User: A lone tryptophan sits in a loop at the site of interest on my target, a MIP18 family-like domain-containing protein from Acidimicrobiaceae.

The target: MVEETAKKEILDLAWSALRGVIDPELALDIVALGLIYRMEFVEDRLECDMTLTTLGCPVSESMPIQVQEVLERCCSTEVEVKLVWSPPWGVEMIDPVSAKALGLRR

The starting binder, a nanobody: QVQLQESGGGLVQAGGSLRLSCAASGNVSSINAVGWYRQAPGKERELVASILGSFLTDYADSVKGRFTISRDNAKNTVYLQMNSLKPEDTAVYYCAAINTADLPNSDGYDDAYNYWGQGTQVTVSS

The two are predicted to dock like this:
Amino acid sequence: MVEETAKKEILDLAWSALRGVIDPELALDIVALGLIYRMEFVEDRLECDMTLTTLGCPVSESMPIQVQEVLERCCSTEVEVKLVWSPPWGVEMIDPVSAKALGLRR
Amino acid sequence: QVQLQESGGGLVQAGGSLRLSCAASGNVSSINAVGWYRQAPGKERELVASILGSFLTDYADSVKGRFTISRDNAKNTVYLQMNSLKPEDTAVYYCAAINTADLPNSDGYDDAYNYWGQGTQVTVSS
Repeated sequence: MVEETAKKEILDLAWSALRGVIDPELALDIVALGLIYRMEFVEDRLECDMTLTTLGCPVSESMPIQVQEVLERCCSTEVEVKLVWSPPWGVEMIDPVSAKALGLRR
Repeated sequence: QVQLQESGGGLVQAGGSLRLSCAASGNVSSINAVGWYRQAPGKERELVASILGSFLTDYADSVKGRFTISRDNAKNTVYLQMNSLKPEDTAVYYCAAINTADLPNSDGYDDAYNYWGQGTQVTVSS
């Protein structure tokens, strides 16, 4: 119970910290872009599944490393970040408020 | 701090093609989203095409398959290739841009396009 509450608070911090990670091609944070597919505790380890845009921007190969470092710093816990490719990322995963502001998905 | 200038408008026969250009100058480093709007007399301004970054494009249903938006980052220029033009495409076409550094993360506003060109007239004769 107390452990579960602490994990929930850590997850909230983790989501907030990832909003500081900006995709350099699209200039939006990776949470708004929908690049984080899963973030949860498995026992005492924070696990994060993320993807990249399908265009293969050269700097996006460093993004899982950046995510790993951000989460380790913010949460002071063991972190495992995995790069996943299924489902493939698409524009439909962008946060609806951001998509509307950008004129996407009429 | 950002200036947008449209060019390439004109008079064309139905079925013809035009390519509009939107050249950006000033503090262009923060401009990451560009849209083409059009406004016909007596109508509301409508977004017909947009591009985020160099690759995420979106189109109004009325122009899908006929219009193509593209971006040349080396020239800070966005293009709208308009093919198979119809008289109903007659409008003033405006280039507009979003400074994405001005968007709060996921909490942005609906009025995101904050830089606008002066417009270029496209007239399609039947």

Where does this design stand?

Reply: It has no reliable predicted placement on the target. Every structure and outcome here is computed, not measured. Numbering runs sequentially along each chain, not by an antibody scheme. All mutations are in the binder, and each trial is compared with the parent, the best design so far.

User: Does isoleucine in place of Thr100 sacrifice binding strength?

Reply: No, predicted strength improves, and this becomes the parent. The binder now docks, with Ile100 in CDR3 against the target's helical Ala101 and Leu102. A larger side chain without a hydroxyl plausibly suits that nonpolar patch.

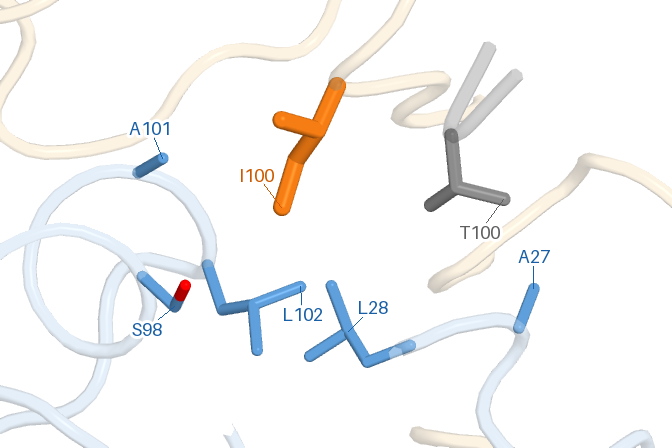
Isoleucine (orange) in place of Thr100 (gray), with target Leu28, Ala101 and Leu102 in blue. The close-ups each come from a single predicted structure, whose polar contacts are dashed; the discussion ignores those that don't recur across predictions.

User: Would tryptophan in place of Phe55, asparagine in place of Asp58 and glutamine in place of Tyr109 count as affinity-maturing?

Reply: Yes, predicted affinity matures, and all three carry forward. The binder repositions. In CDR2, Trp55 meets target Leu26, Thr53 and Leu55, whereas phenylalanine lay against Glu25. Unlike the unengaged aspartate, Asn58 hydrogen-bonds to the target backbone at Leu102 and Gly103 and rests on Leu104; an amide can donate hydrogen bonds that a carboxylate cannot. Gln109 only grazes the target. No single mutation can take the credit.

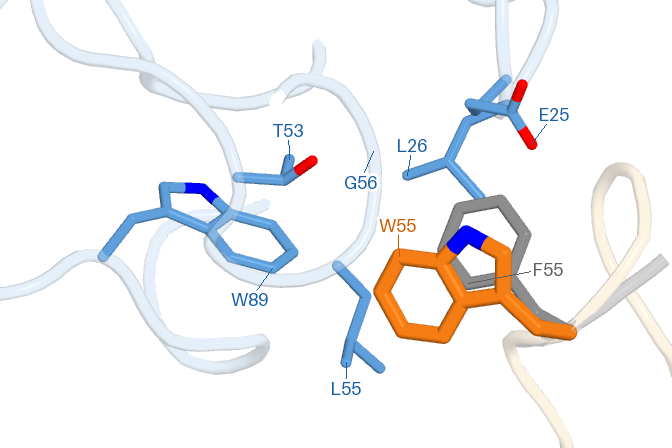
Tryptophan in place of Phe55, with the old binder overlaid on the new pose, near target Glu25, Leu26 and Thr53.

User: How does a variant with tyrosine in place of Asp107 bind?

Reply: Far more weakly than the parent, by prediction, so it is dropped. Asp107 in CDR3 has no lasting target contact and the variant cannot be placed reliably, so the contacts offer no explanation.

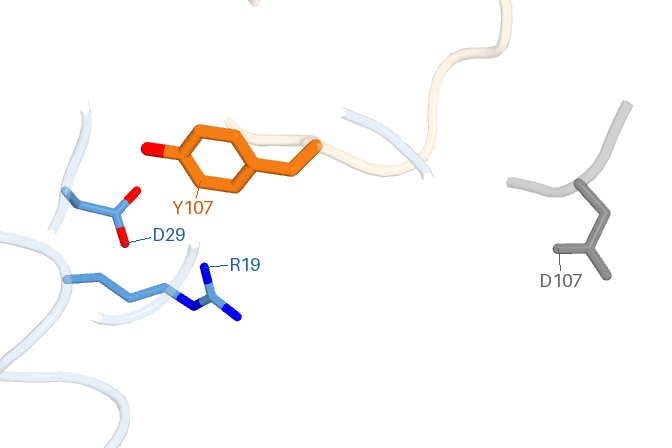
Tyrosine in place of Asp107, overlaid on the parent's pose, with target Arg19 and Asp29.

User: Are aspartate in place of Asn58, threonine in place of Ile100 and arginine in place of Pro104 an upgrade?

Reply: No, they are a predicted sideways move, and the parent stays. Position 58 loses its hydrogen bonds, position 100 loses its packing, and Arg104 only brushes the target. However, the binder shifts, bringing its Leu47 onto target Gly103 and its Leu56 onto target Trp89, which may compensate.

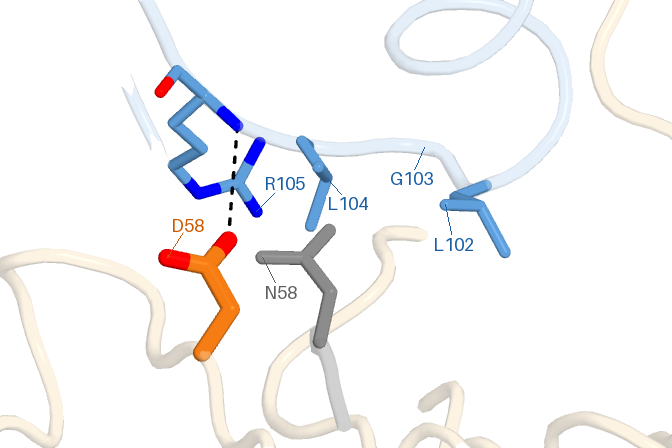
Aspartate in place of Asn58, with target Leu102, Gly103 and Leu104.

User: Do glutamine in place of Ser50, valine in place of Leu56 and serine in place of Leu103 weaken or strengthen binding?

Reply: They weaken predicted binding and are discarded. In a shifted pose, position 50's hydrogen bond moves from target Leu102 to Gly103, and position 56 trades target Leu26 and Val91 for Thr53 and Trp89. Small, polar Ser103 gives up the contact with target Val97. Losing the leucines' nonpolar packing may outweigh gains elsewhere.

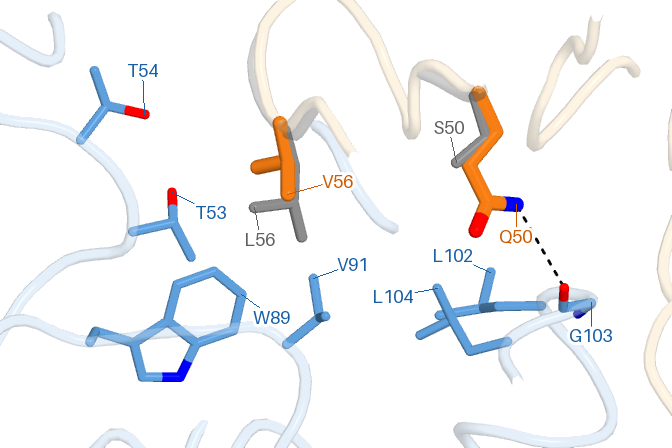
Valine in place of Leu56 and glutamine in place of Ser50, with the old binder overlaid on the new pose, near target Trp89, Val91 and Gly103.

User: Do tyrosine in place of Asn32, leucine in place of Asn58 and glutamine in place of Asn105 sacrifice strength?

Reply: Yes, predicted strength falls sharply, with no dependable pose, so the parent stands. Asn32 in CDR1 hydrogen-bonds to the backbone of target Ala27, where tyrosine may be too bulky. Leucine cannot reproduce Asn58's side-chain hydrogen bonds either.

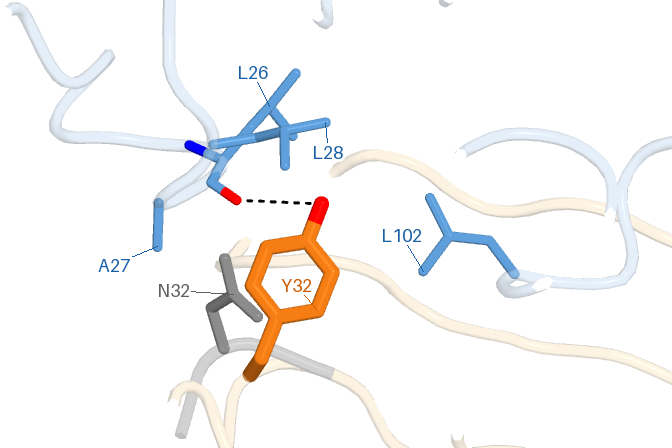
Tyrosine in place of Asn32, with target Leu26, Ala27 and Leu28.

User: Would threonine in place of Val28 and glutamate in place of Asp110 mature affinity?

Reply: Yes, computed affinity improves, and both join the parent. Neither position, in CDR1 and CDR3 respectively, holds a target contact before or after, so the gain is unexplained.

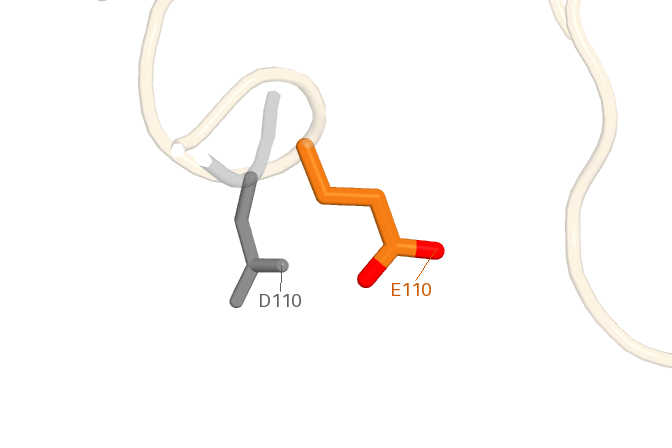
Glutamate in place of Asp110, with no target residue close enough to draw.

User: Describe binding with histidine in place of Ala33, tryptophan in place of Ser50, leucine in place of Asn58 and phenylalanine in place of Ile100.

Reply: It is predicted to be much weaker, and none is kept. All four parent residues sit around target Leu102. Three new rings could overcrowd that spot, though without a trustworthy pose this remains an inference.

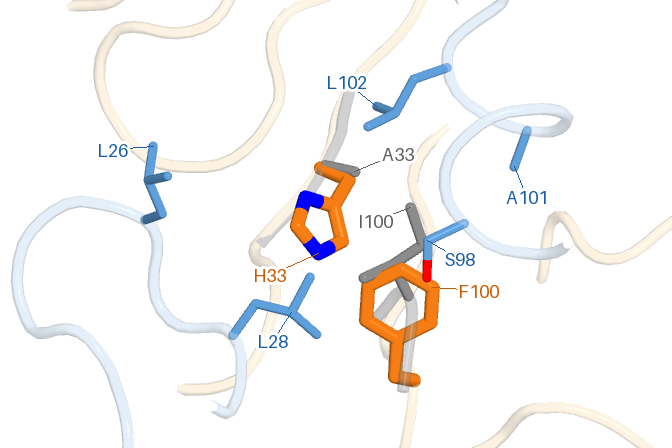
Phenylalanine in place of Ile100 and histidine in place of Ala33, overlaid on the parent's pose, with target Leu28 and Leu102.

User: Are phenylalanine in place of Trp55, aspartate in place of Asn58, asparagine in place of Pro104 and tyrosine in place of Gln109 an upgrade?

Reply: No, they are a steep predicted downgrade with uncertain docking, and are dropped. The parent's Trp55 now hydrogen-bonds to target Glu25, which phenylalanine's ring cannot do. Asn58's bonds are also at risk, so the blame cannot be assigned.

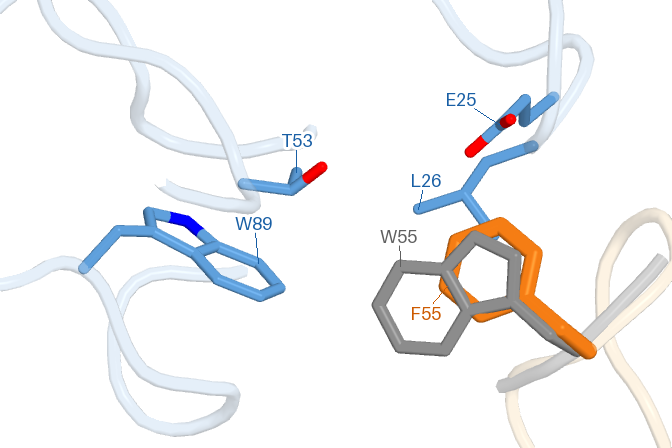
Phenylalanine in place of Trp55, overlaid on the parent's pose, with target Glu25, Leu26 and Thr53.

User: Do phenylalanine in place of Ser29, aspartate in place of Asn58, glycine in place of Gln109 and aspartate in place of Glu110 weaken or strengthen binding?

Reply: They greatly weaken modelled binding, leaving no clear pose, and the parent remains. Of the four, only Asn58 has substantial target contacts. Aspartate may sit poorly beside backbone carbonyls, but an earlier combination tolerates it, so context probably matters.

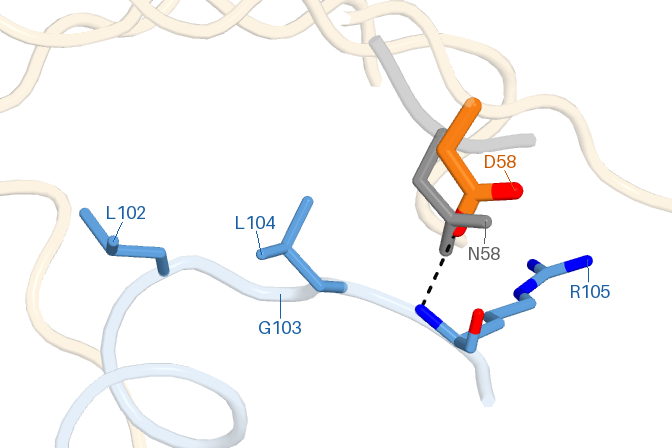
Aspartate in place of Asn58, with target Leu102, Gly103, Leu104 and Arg105.

User: Do glycine in place of Ser30, aspartate in place of Asn105, tyrosine in place of Asp107 and lysine in place of Asn114 sacrifice strength?

Reply: No, predicted strength improves, and all four carry forward. Where Asp107 skimmed target Lys100, Tyr107 lies against Val97 and Lys100, hydrogen-bonds to the backbone of Val97 and Ala101, and bonds to Lys100 through its own backbone. Binder Asp105 only grazes the target, and positions 30 and 114 remain unengaged. Tyrosine's ring and hydroxyl seem to suit this helix, yet the same mutation alone fares badly in an earlier parent, so any benefit apparently depends on other residues.

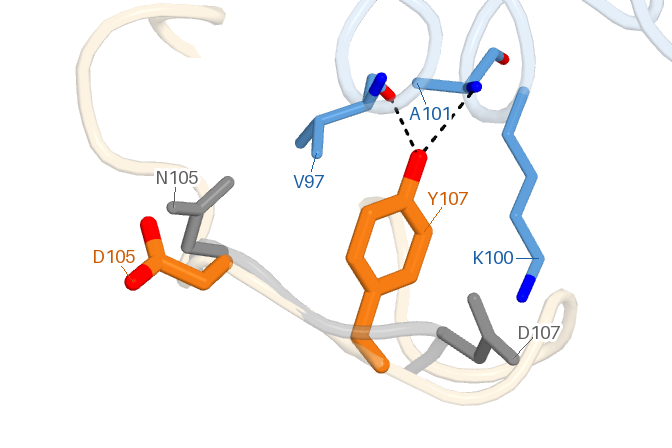
Tyrosine in place of Asp107 and aspartate in place of Asn105, with target Val97, Lys100 and Ala101.

User: Would aspartate in place of Trp55 be affinity-maturing?

Reply: No, it severely erodes predicted affinity and is rejected. Trp55 covers target Glu25, Leu26 and Thr53 and hydrogen-bonds to Glu25, while the variant has no settled placement. Aspartate removes both ring and donor, and probably repels that glutamate.

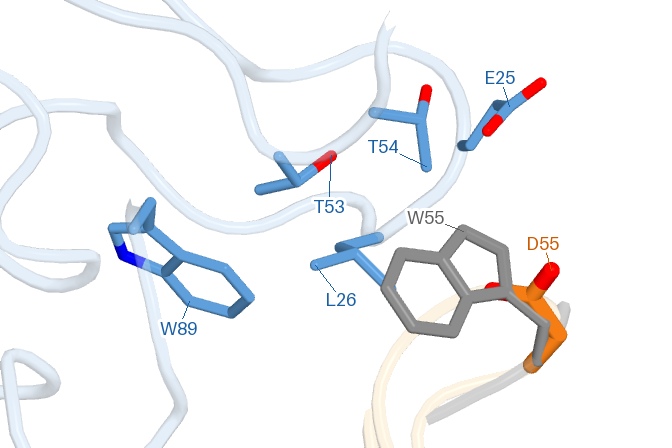
Aspartate in place of Trp55, overlaid on the parent's pose, with target Glu25, Leu26 and Thr53.

User: How does a variant with alanine in place of Leu56 and arginine in place of Tyr113 compare?

Reply: It is expected to bind far more weakly than the parent, which stays. No convincing pose emerges. Alanine is probably too short to reach target Leu26 and Val91, and arginine may not reproduce Tyr113's packing and hydrogen bond at target Ala101.

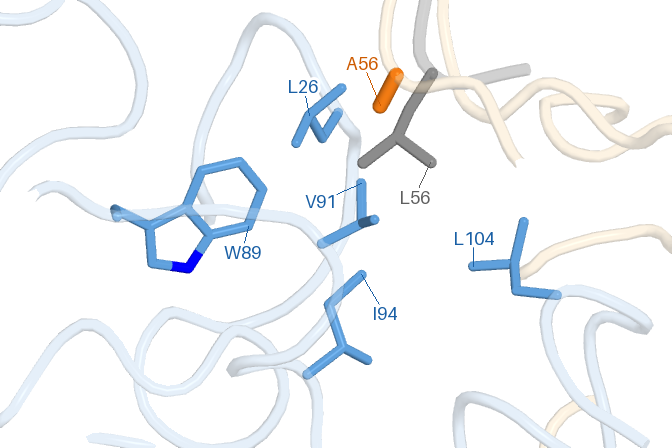
Alanine in place of Leu56, with target Leu26, Trp89 and Val91.

User: Is proline in place of Leu103 an upgrade?

Reply: No, it is a large predicted downgrade without a credible pose, and is not kept. Leu103 leans on target Val97. Proline may forfeit that contact and also distort CDR3, since it restricts the backbone and lacks an amide hydrogen.

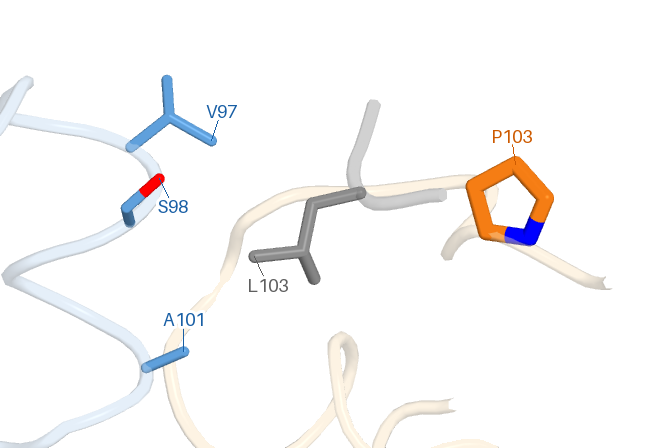
Proline in place of Leu103, overlaid on the parent's pose, with target Val97, Ser98 and Ala101.

User: Do lysine in place of Gly53, tyrosine in place of both Ser54 and Leu56, and methionine in place of Asn58 weaken or strengthen binding?

Reply: They weaken computed binding greatly and are dropped. The parent's CDR2 fits closely against the target, with Ser54 hydrogen-bonding to the backbone of target Glu25. The variant's placement is uncertain, but so much added bulk could disrupt that fit.

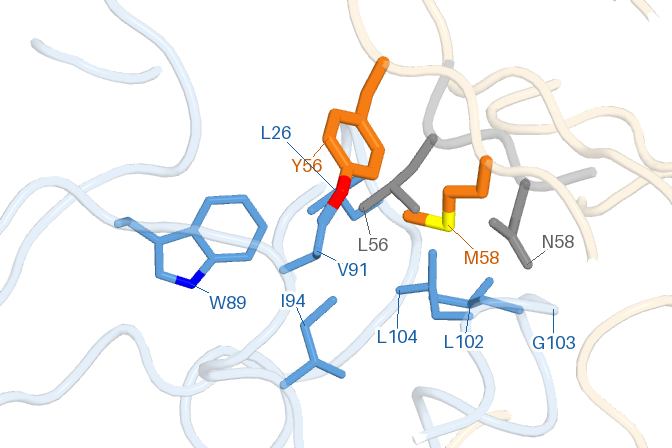
Tyrosine in place of Leu56 and methionine in place of Asn58, with target Leu26, Val91 and Leu104.

User: Do arginine in place of Asn32, asparagine in place of Gly53 and methionine in place of Gln109 sacrifice strength?

Reply: Yes, much predicted strength is lost, along with a reliable pose, and the parent holds. Asn32 and Gln109 now hydrogen-bond to the target backbone at Ala27 and Lys100 respectively. Losing these amides could contribute, as could crowding at position 53.

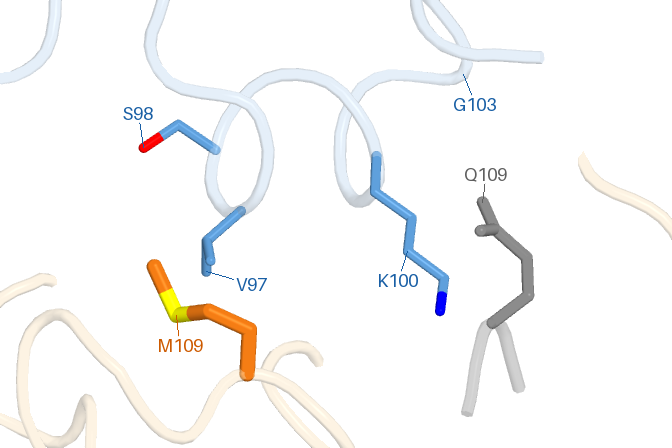
Methionine in place of Gln109, overlaid on the parent's pose, with target Lys100 and Gly103.

User: Would glutamate in place of Gly53, asparagine in place of Ser54, threonine in place of Ile100 and tyrosine in place of Gln109 mature affinity?

Reply: No, modelled affinity erodes badly, and none is retained. Docking is unresolved, but Glu53 would bring negative charge near target Glu25, while the other mutations alter residues that supply hydrogen bonds or packing.

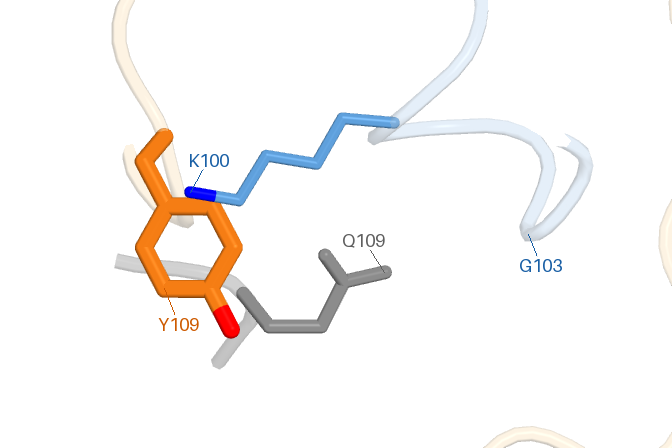
Tyrosine in place of Gln109, overlaid on the parent's pose, with target Lys100 and Gly103.

User: Describe binding with serine in place of Asn32 and threonine in place of Tyr107.

Reply: It is predicted to be far weaker, so the parent stays. Ser32 still touches target Ala27 but loses the hydrogen bond, and Thr107 keeps none of tyrosine's contacts. Both may be too short. Binder Trp55 also lets go of target Glu25.

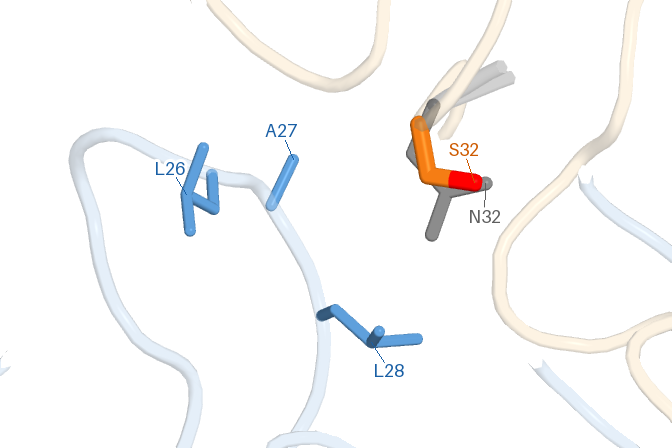
Serine in place of Asn32, with target Leu26, Ala27 and Leu28.

User: Which design is best overall?

Reply: The one from the eleventh trial: QVQLQESGGGLVQAGGSLRLSCAASGNTSGINAVGWYRQAPGKERELVASILGSWLTNYADSVKGRFTISRDNAKNTVYLQMNSLKPEDTAVYYCAAINIADLPDSYGQEDAYKYWGQGTQVTVSS

It carries Thr28, Gly30, Trp55, Asn58, Ile100, Asp105, Tyr107, Gln109, Glu110 and Lys114. Its interface is confidently modelled, and its predicted binding far exceeds the start's.

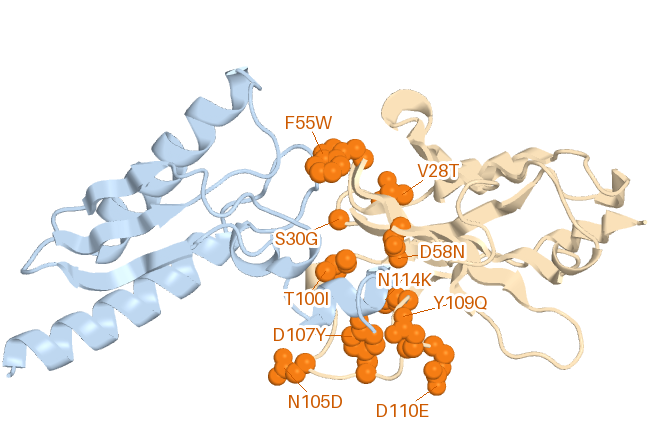
The final complex, with the target pale blue, the binder pale orange and side chains that differ from the start as orange spheres.

User: What does this target want from a binder?

Reply: The predictions favor nonpolar packing combined with hydrogen bonds to the target's exposed backbone. Along the target's Glu25 to Leu28 loop, that means a large aromatic donor at binder position 55, leucines at 52 and 56, and compact polar residues, Asn32 and Ser54.

Along target Val97 to Leu104, they favor aliphatic side chains at binder positions 100 and 103, with hydroxyls or amides from Ser50, Asn58, Tyr107, Gln109 and Tyr113. Many of these preferences rest on contacts or grouped mutations, and those at 58, 100 and 107 appear to depend on context.

They disfavor aspartate at 55 and proline at 103, each tried alone. Less certainly, they argue against added bulk at 32, 33, 50, 53 and 54, and against shortening Asn32, Leu56 or an engaged Tyr107.